Tuning a minibinder against ribosomal protein bL17

The target is bL17, a protein of the large ribosomal subunit in bacteria: MRHGVKTSKLQRNASHRRALLANQACSLILNGRITTTLAKAKALRPYVEKLITLAKRGDVHSRRLATATIHNTTAVKRLFDEIAPLCAERKGGYTRIVKLGQRLTDSALVAMIEIIDLPREAAEKEEAPATTEATA

The starting design is a 65-residue minibinder: GPSSEEQVERDKEAFLALMERPLDPAEAFAGLEEQDEEAEEAYEREMDEIFEQAMGLLERIKAAQ

A model of the two together, with the target as the first chain:
């Protein structure tokens, strides 16, 4: 009875999901595109687009805050030095989600999310198998 | 003085807390996994609001240098 509800479990799960989003943002920034579930792509899109908007400001304070947010200096460098300049004239809508259909094992909807203005040569192609090892 | 430095540090902490809130995803991911349109719209609106607040904090941090 009473307050048996455990909010601490939700907070622990929230921290885990927060880390997943930050890591997926880094993967998207470093690779130009990633494949994930549709739900995760939808959650990731506004997060990355806000990071791009932050990077378009270009100042040192914005860079430091982005580093503290996603914890990957290589991704932040690419975001500020390469991605933001390519998006300079675009006003929002920096990413695109392409639905890829359902996965056979669990019927999850799969999607690819990509940064529209990155040239394909700038995006890392193949030879990045580490992203498929998680059987989660 | 020290109080100015303390205010800048508080603004940085508030910025990080705001960026973490729209990514406190227990409810948002559940709605997004269910493809609940109302949850999706609420998530996007909340993200926009949090980001606007975060950008306001960033402007204060810049002005206090």
């Amino acid at each position: 009875m009473r307050h048996g509800v455990k909010t601490s479990k939700l907070q622990r799960n929230a921290s885990h999901r927060r880390a997943l989003l930050a890591n997926q943002a880094c993967s998207l920034i470093l690779n130009g595109r990633i494949t994930t579930t549709l739900a995760k792509a939808k959650a990731l899109r506004p997060y990355v687009e806000k990071l791009i908007t932050l990077a378009k400001r270009g100042d040192v304070h914005s860079r430091r805050l982005a580093t503290a947010t996603i914890h990957n200096t290589t991704a932040v460098k690419r975001l500020f030095d390469e991605i933001a300049p390519l998006c300079a004239e675009r006003k929002g809508g920096y990413t695109r989600i392409v639905k890829l259909g359902q996965r056979l094992t669990d019927s999850a909807l799969v999607a690819m999310i990509e940064i529209i203005d990155l040239p394909r040569e700038a995006a890392e192609k193949e030879e990045a198998p580490a992203t498929t090892e998680a059987t989660a | 003085g020290p109080s100015s430095e303390e205010q800048v540090e508080r603004d940085k902490e508030a910025f990080l807390a705001l960026m973490e809130r729209p990514l406190d995803p227990a409810e948002a991911f559940a709605g997004l996994e269910e493809q609940d349109e109302e949850a999706e719209e609420a998530y996007e609106r909340e993200m926009d609001e949090i980001f606007e607040q975060a950008m306001g904090l960033l402007e204060r941090i810049k002005a206090a240098q």

The site on the target is mostly helical. It mixes positive side chains, including Arg17, Arg18, Lys50 and Arg57, with nonpolar surfaces around Leu21, Ala43, Pro46, Leu54 and Leu65. The binder lays two helices across it, and each step mutates the best design so far. All the structures and binding outcomes here are computed, not measured.

Q: How does Glu20 to Lys compare with the starting design?

A: It is predicted to bind better, and Lys20 is kept. In the binder's first helix, Glu20 rests against target Arg18, whereas Lys20 makes a backbone hydrogen bond to it. Charge alone would favor glutamate, so the gain may reflect how the helix sits.

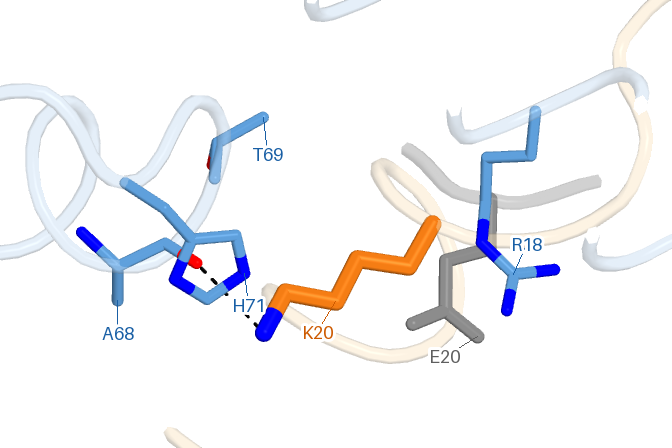
Glu20 to Lys near target Arg18 and Thr69, with the old side chain gray, the new one orange and target residues blue. Only one of the repeated predictions is pictured each time, with dashes for its possible hydrogen bonds; some don't hold up in repeat predictions, and the text doesn't count them.

Q: With Lys20 to Glu and Glu59 to Arg, does the binder become less sticky?

A: Yes, far less, according to the prediction. The first mutation undoes the previous gain. The second replaces a salt bridge from the second helix to target Arg57 with a like charge. No reliable bound arrangement emerges, and the size of the drop suggests that Arg59 adds harm of its own.

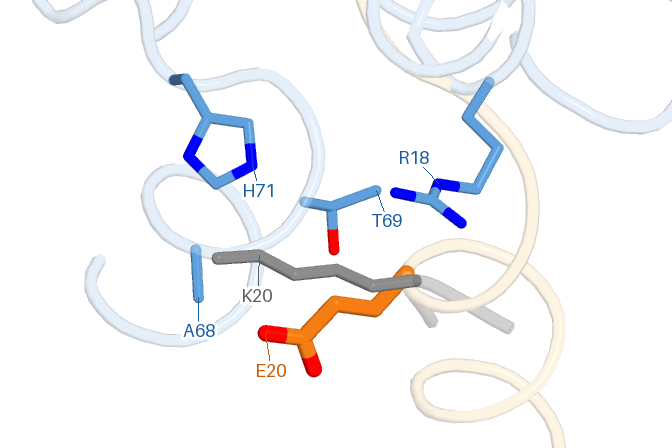
Lys20 to Glu, with target Arg18, Ala68, Thr69 and His71.

Q: Is the binder improved by Gln65 to Lys?

A: It appears not; predicted binding worsens. Gln65, the binder's last residue, leans on target His61. Extra positive charge may be unwelcome on such a basic target, but the variant's placement is too uncertain to confirm that.

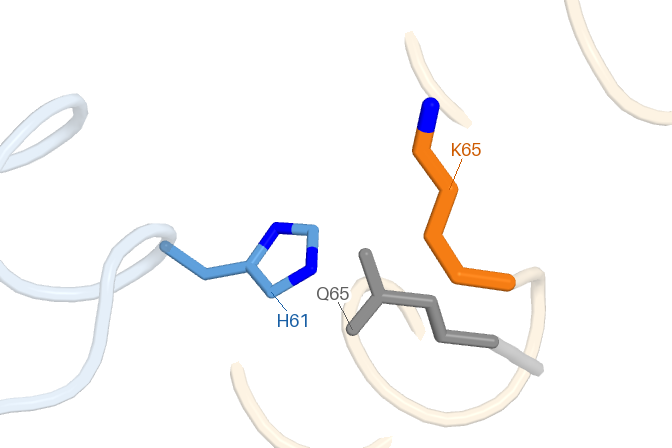
Gln65 to Lys beside target His61.

Q: How does Leu16 to Tyr fare against the best design so far?

A: It is predicted to fall far short. Leu16, in the first helix, touches the small side chain of target Ala68. Tyrosine's larger, rigid ring plausibly does not fit there, although there is no dependable model of this complex to inspect.

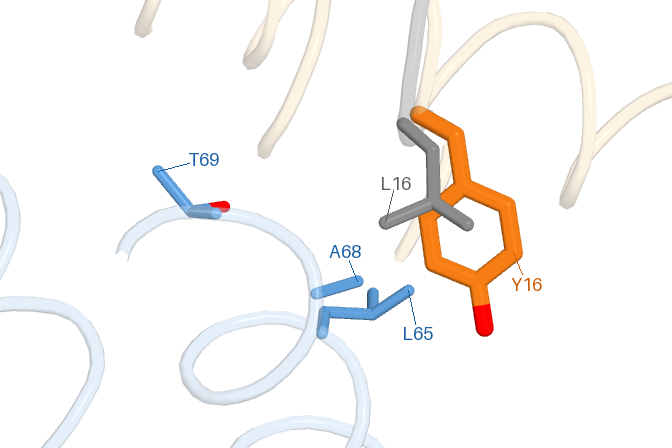
Leu16 to Tyr, with target Leu65, Ala68 and Thr69.

Q: Does Tyr43 to Phe loosen the binder's hold?

A: Yes, the computed hold is weaker. The binder's Tyr43, in the second helix, lies against target Ala43 and Pro46 and hydrogen bonds to the backbone of that alanine. Phenylalanine keeps the ring but lacks the hydroxyl. The variant finds no clear position on the target, suggesting that the design relies on that bond at this stage.

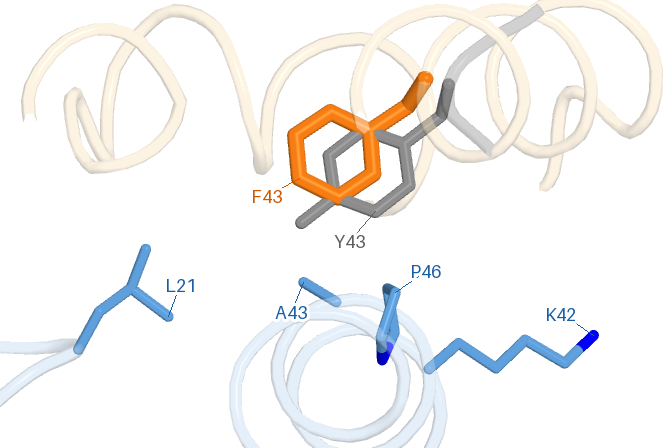
Binder Tyr43 to Phe, with target Lys42, Ala43 and Pro46.

Q: Do Lys20 to Arg, Ile61 to Glu and Gln65 to Met improve the binder?

A: Apparently not; modelled binding declines. Lys20 has the backbone hydrogen bond to target Arg18, while Ile61 and Gln65 both touch target His61. Putting a charge in place of the nonpolar Ile61 could be costly, but the new contacts are unresolved and any of the three mutations could be responsible.

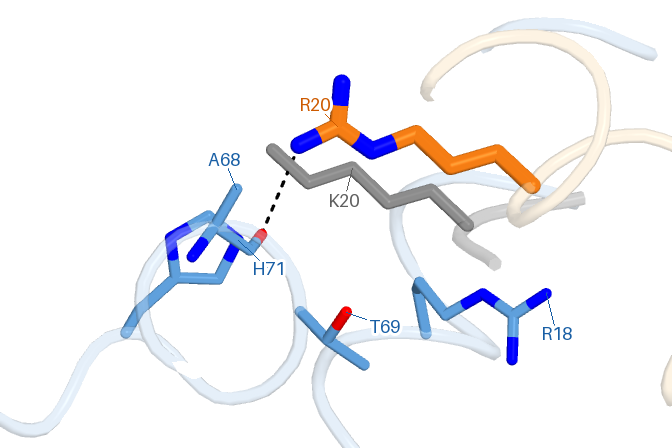
Lys20 to Arg, with target Arg18, Ala68, Thr69 and His71.

Q: What is the effect of Asp24 to Glu, Phe51 to Tyr and Lys62 to Phe?

A: The variant is expected to do far worse than the best design so far. Asp24 forms a salt bridge with target Arg17, Phe51 rests on target Lys50 and Thr53, and Lys62 pairs with target Asp59. The mutations lengthen the first side chain, add a hydroxyl to the second and remove the third's charge. Without a trustworthy complex, their effects remain unclear.

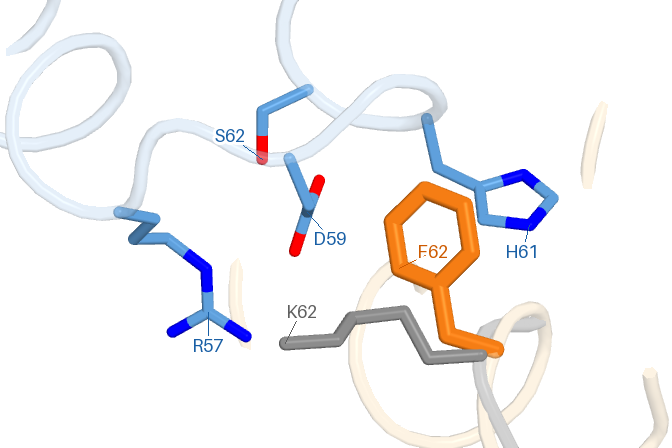
Lys62 to Phe near target Arg57, Asp59 and His61, with the variant laid onto the earlier design's pose.

Q: With Glu27 to Leu and Tyr43 to Phe, does the binder become less sticky?

A: No, it is predicted to become stickier, and both mutations are carried forward. Glu27, in the first helix, has no steady partner, but Leu27 settles against target Arg17, whose side chain offers a nonpolar stretch below its charged tip. Phe43 loses the hydrogen bond while staying on target Ala43 and Pro46, and the binder's Asp24 gives up its salt bridge to Arg17. Since Phe43 alone does worse, Leu27 appears to make the difference.

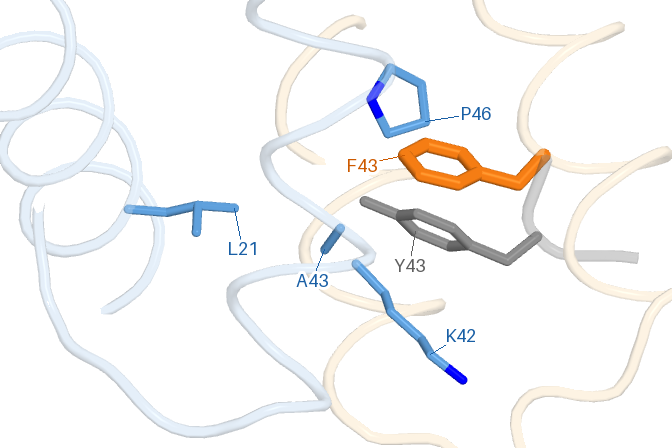
Binder Tyr43 to Phe among target Leu21, Lys42, Ala43 and Pro46.

Q: Is the binder improved by Phe43 to Tyr and Ala54 to Leu?

A: It appears not; predicted binding drops sharply, with no clear bound position. Tyrosine restores the hydroxyl beside target Ala43 and Pro46, where earlier designs accommodate it. Suspicion therefore falls on binder position 54, where alanine already touches target Leu65 and leucine may crowd it, though that mutation is not tested alone.

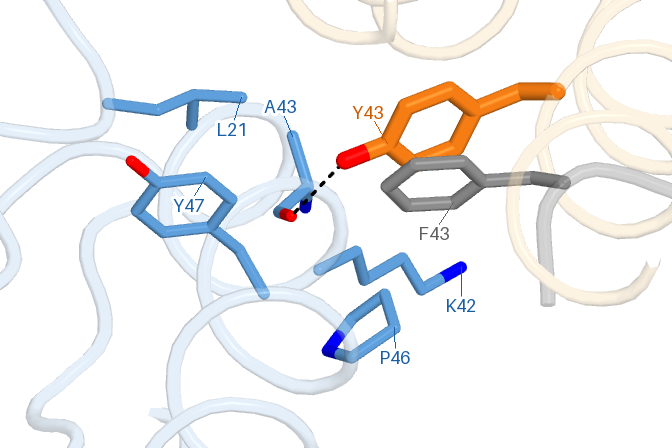
Binder Phe43 to Tyr, with target Ala43, Pro46 and Tyr47.

Q: How do Phe29 to Asn, Ala30 to Val and Glu44 to His affect the binder?

A: Together they are predicted to leave it far behind the best design so far. Phe29 contacts target Lys42 and Ala43, Ala30 meets target Lys40, and Glu44 touches target Pro46. Asparagine gives up nonpolar surface, and both it and valine are relatively poor helix formers. Either effect could contribute, but the variant cannot be placed reliably.

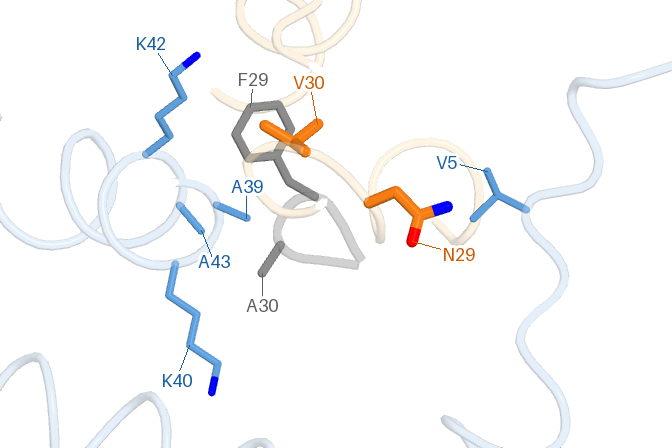
Phe29 to Asn and Ala30 to Val near target Lys40, Lys42 and Ala43, with the variant laid onto the earlier design's pose.

Q: Do Leu23 to Met and Gln35 to Met weaken the binder's grip?

A: Yes, greatly, in the prediction. Leu23 nestles among target Arg18, Leu21, Ala22 and Tyr47, while Gln35, in the binder's connecting loop, hydrogen bonds to the backbone of target Ala39. Methionine's side chain cannot donate that bond and is more flexible than leucine's. Either change might explain why no convincing complex emerges.

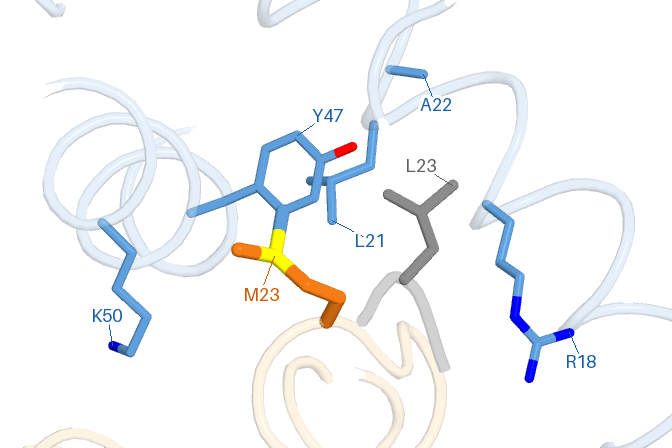
Leu23 to Met, with target Arg18, Leu21, Ala22 and Tyr47.

Q: Is the binder improved by Phe29 to Leu and Gly31 to Asp?

A: It appears so, by a large predicted margin, and both are kept. Leu29 retains the contact with target Ala43 while easing off Lys42. Gly31 has no lasting contact, but Asp31 forms a salt bridge with target Arg17. Elsewhere, the binder's Glu40 and Met47 gain contacts with target Lys42 and Lys50, respectively. The new charge pair is an attractive explanation, although the two mutations are not separated.

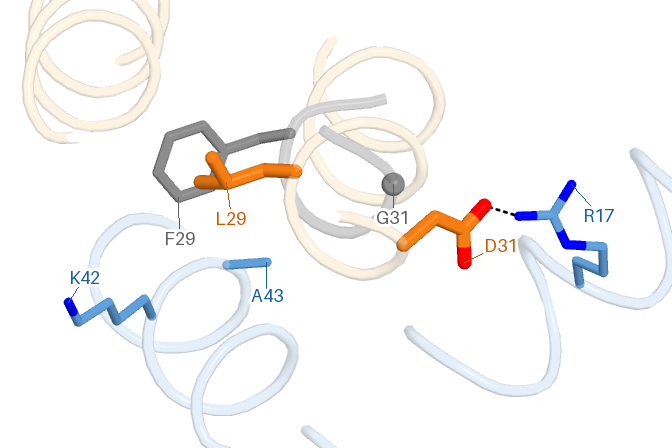
Phe29 to Leu and Gly31 to Asp, with target Arg17, Lys42 and Ala43.

Q: How does a variant with Pro22 to Met, Leu23 to Ala and Lys62 to Val compare with the best design so far?

A: It is predicted to do better, and all three mutations stay. Pro22 has no steady partner, whereas Met22 reaches target Tyr47 and Lys50 and should suit a helix better. The smaller Ala23 keeps target Arg18 but leaves Tyr47, perhaps making room for Met22. Val62 still touches target His61, shedding both lysine's salt bridge to target Asp59 and its like-charge encounter with target Arg57. The credit belongs to the combination.

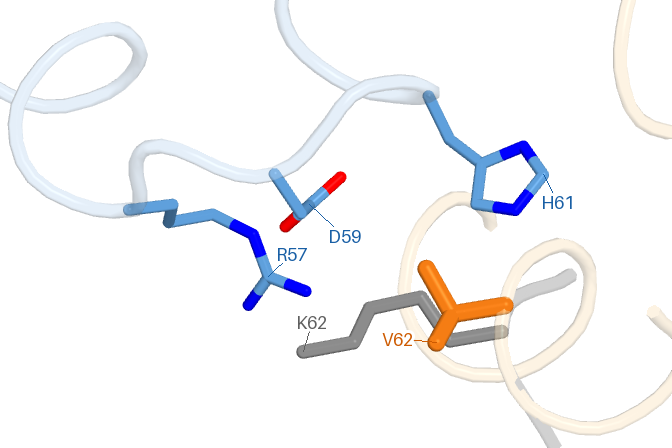
Lys62 to Val, with target Arg57, Asp59 and His61.

Q: With Ala30 to Ser and Leu58 to Trp, does the binder become less sticky?

A: Yes, modelled binding is weaker. Binder position 30 shifts from target Ala39 to Lys40. Leu58 fits against target Arg57, His61 and Ser62; Trp58 adds target Asp59 and Leu65 but loses His61, as does the binder's Val62. The bulky ring may displace the end of the second helix, though the serine could also contribute.

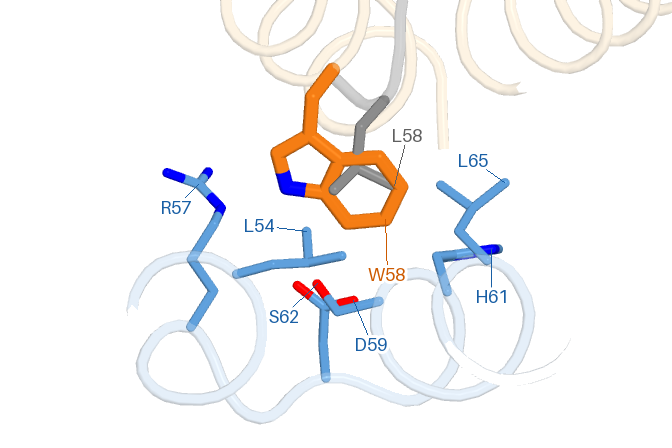
Leu58 to Trp, with target Arg57, Asp59, His61, Ser62 and Leu65.

Q: Do Leu16 to Arg, Leu27 to Ala and Leu29 to Lys improve the binder?

A: Apparently not; computed binding is much worse. Arg16 keeps the contacts with target Leu65 and Ala68, but puts a charge on a nonpolar patch. Leu27 by now spans target Arg17, Arg18 and Leu21, while Ala27 reaches only Arg17. Leu29 just grazes target Lys42 and Pro46, and Lys29 lies on target Ala43. Lost nonpolar packing and added positive charge are both plausible causes.

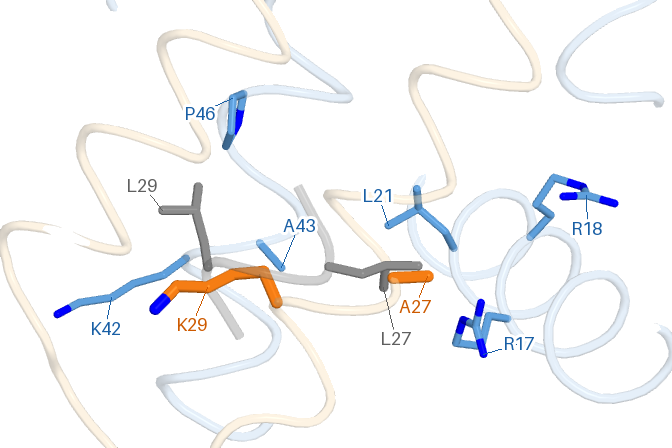
Leu27 to Ala and Leu29 to Lys, with target Arg17, Arg18, Leu21 and Ala43.

Q: How do Ala26 to Arg and Met47 to Arg affect the binder?

A: It is expected to fare far worse than the best design so far. Ala26 sits against target Ala43, and Met47 covers target Pro46 and Tyr47. Long, charged side chains probably suit this nonpolar middle of the site poorly, although the variant yields no reliable contacts to check.

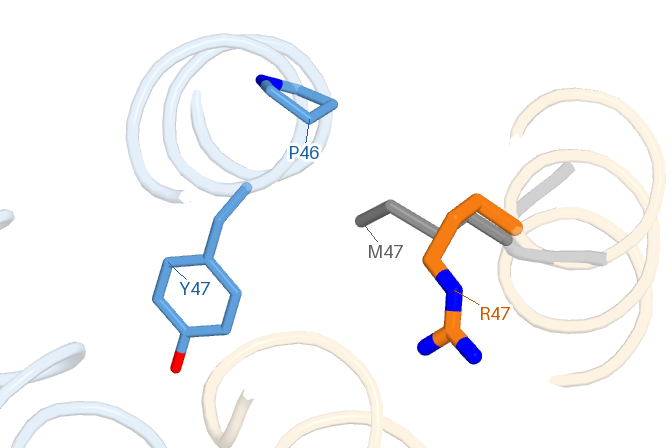
Met47 to Arg near target Pro46 and Tyr47, with the variant laid onto the earlier design's pose.

The best design overall combines Glu20 to Lys, Pro22 to Met, Leu23 to Ala, Glu27 to Leu, Phe29 to Leu, Gly31 to Asp, Tyr43 to Phe and Lys62 to Val. It has a confidently modelled interface and is predicted to bind far better than the start.

Its sequence is: GPSSEEQVERDKEAFLALMKRMADPALALADLEEQDEEAEEAFEREMDEIFEQAMGLLERIVAAQ

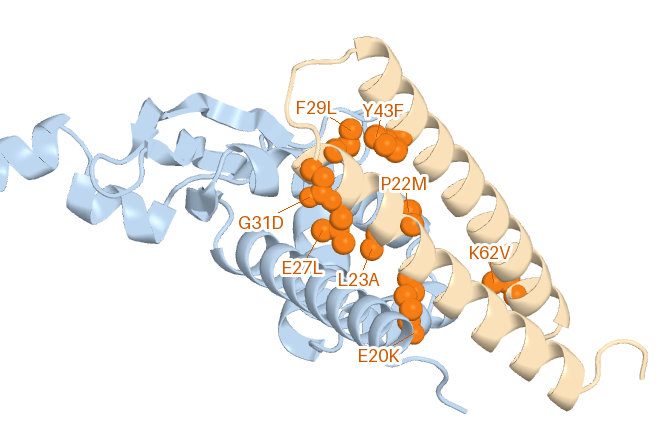
The final complex, with the target pale blue, the binder pale orange and side chains that differ from the start as orange spheres.

For this target, the predictions favor a nonpolar face spread over both binder helices. On the first, Phe15 and Leu16 cover the patch around target Leu65, Met22 reaches target Tyr47, small Ala26 meets target Ala43, and Leu27 lies along target Arg17, Arg18 and Leu21. On the second, Met47, Phe51, Met55, Leu58 and Val62 follow the target from Pro46 to Ser62.

Around that face, they favor acidic partners for the target's positive charges: binder Asp24 for Arg18, Asp31 for Arg17 and Asp48 for Lys50. Binder position 20 is an exception, doing better with lysine than glutamate. They argue against extra bulk at binder position 16 and lysine at 65. More tentatively, since these mutations come in groups, they also discourage larger side chains at 54 and 58, and positive charges at 16, 26, 29, 47 and 59.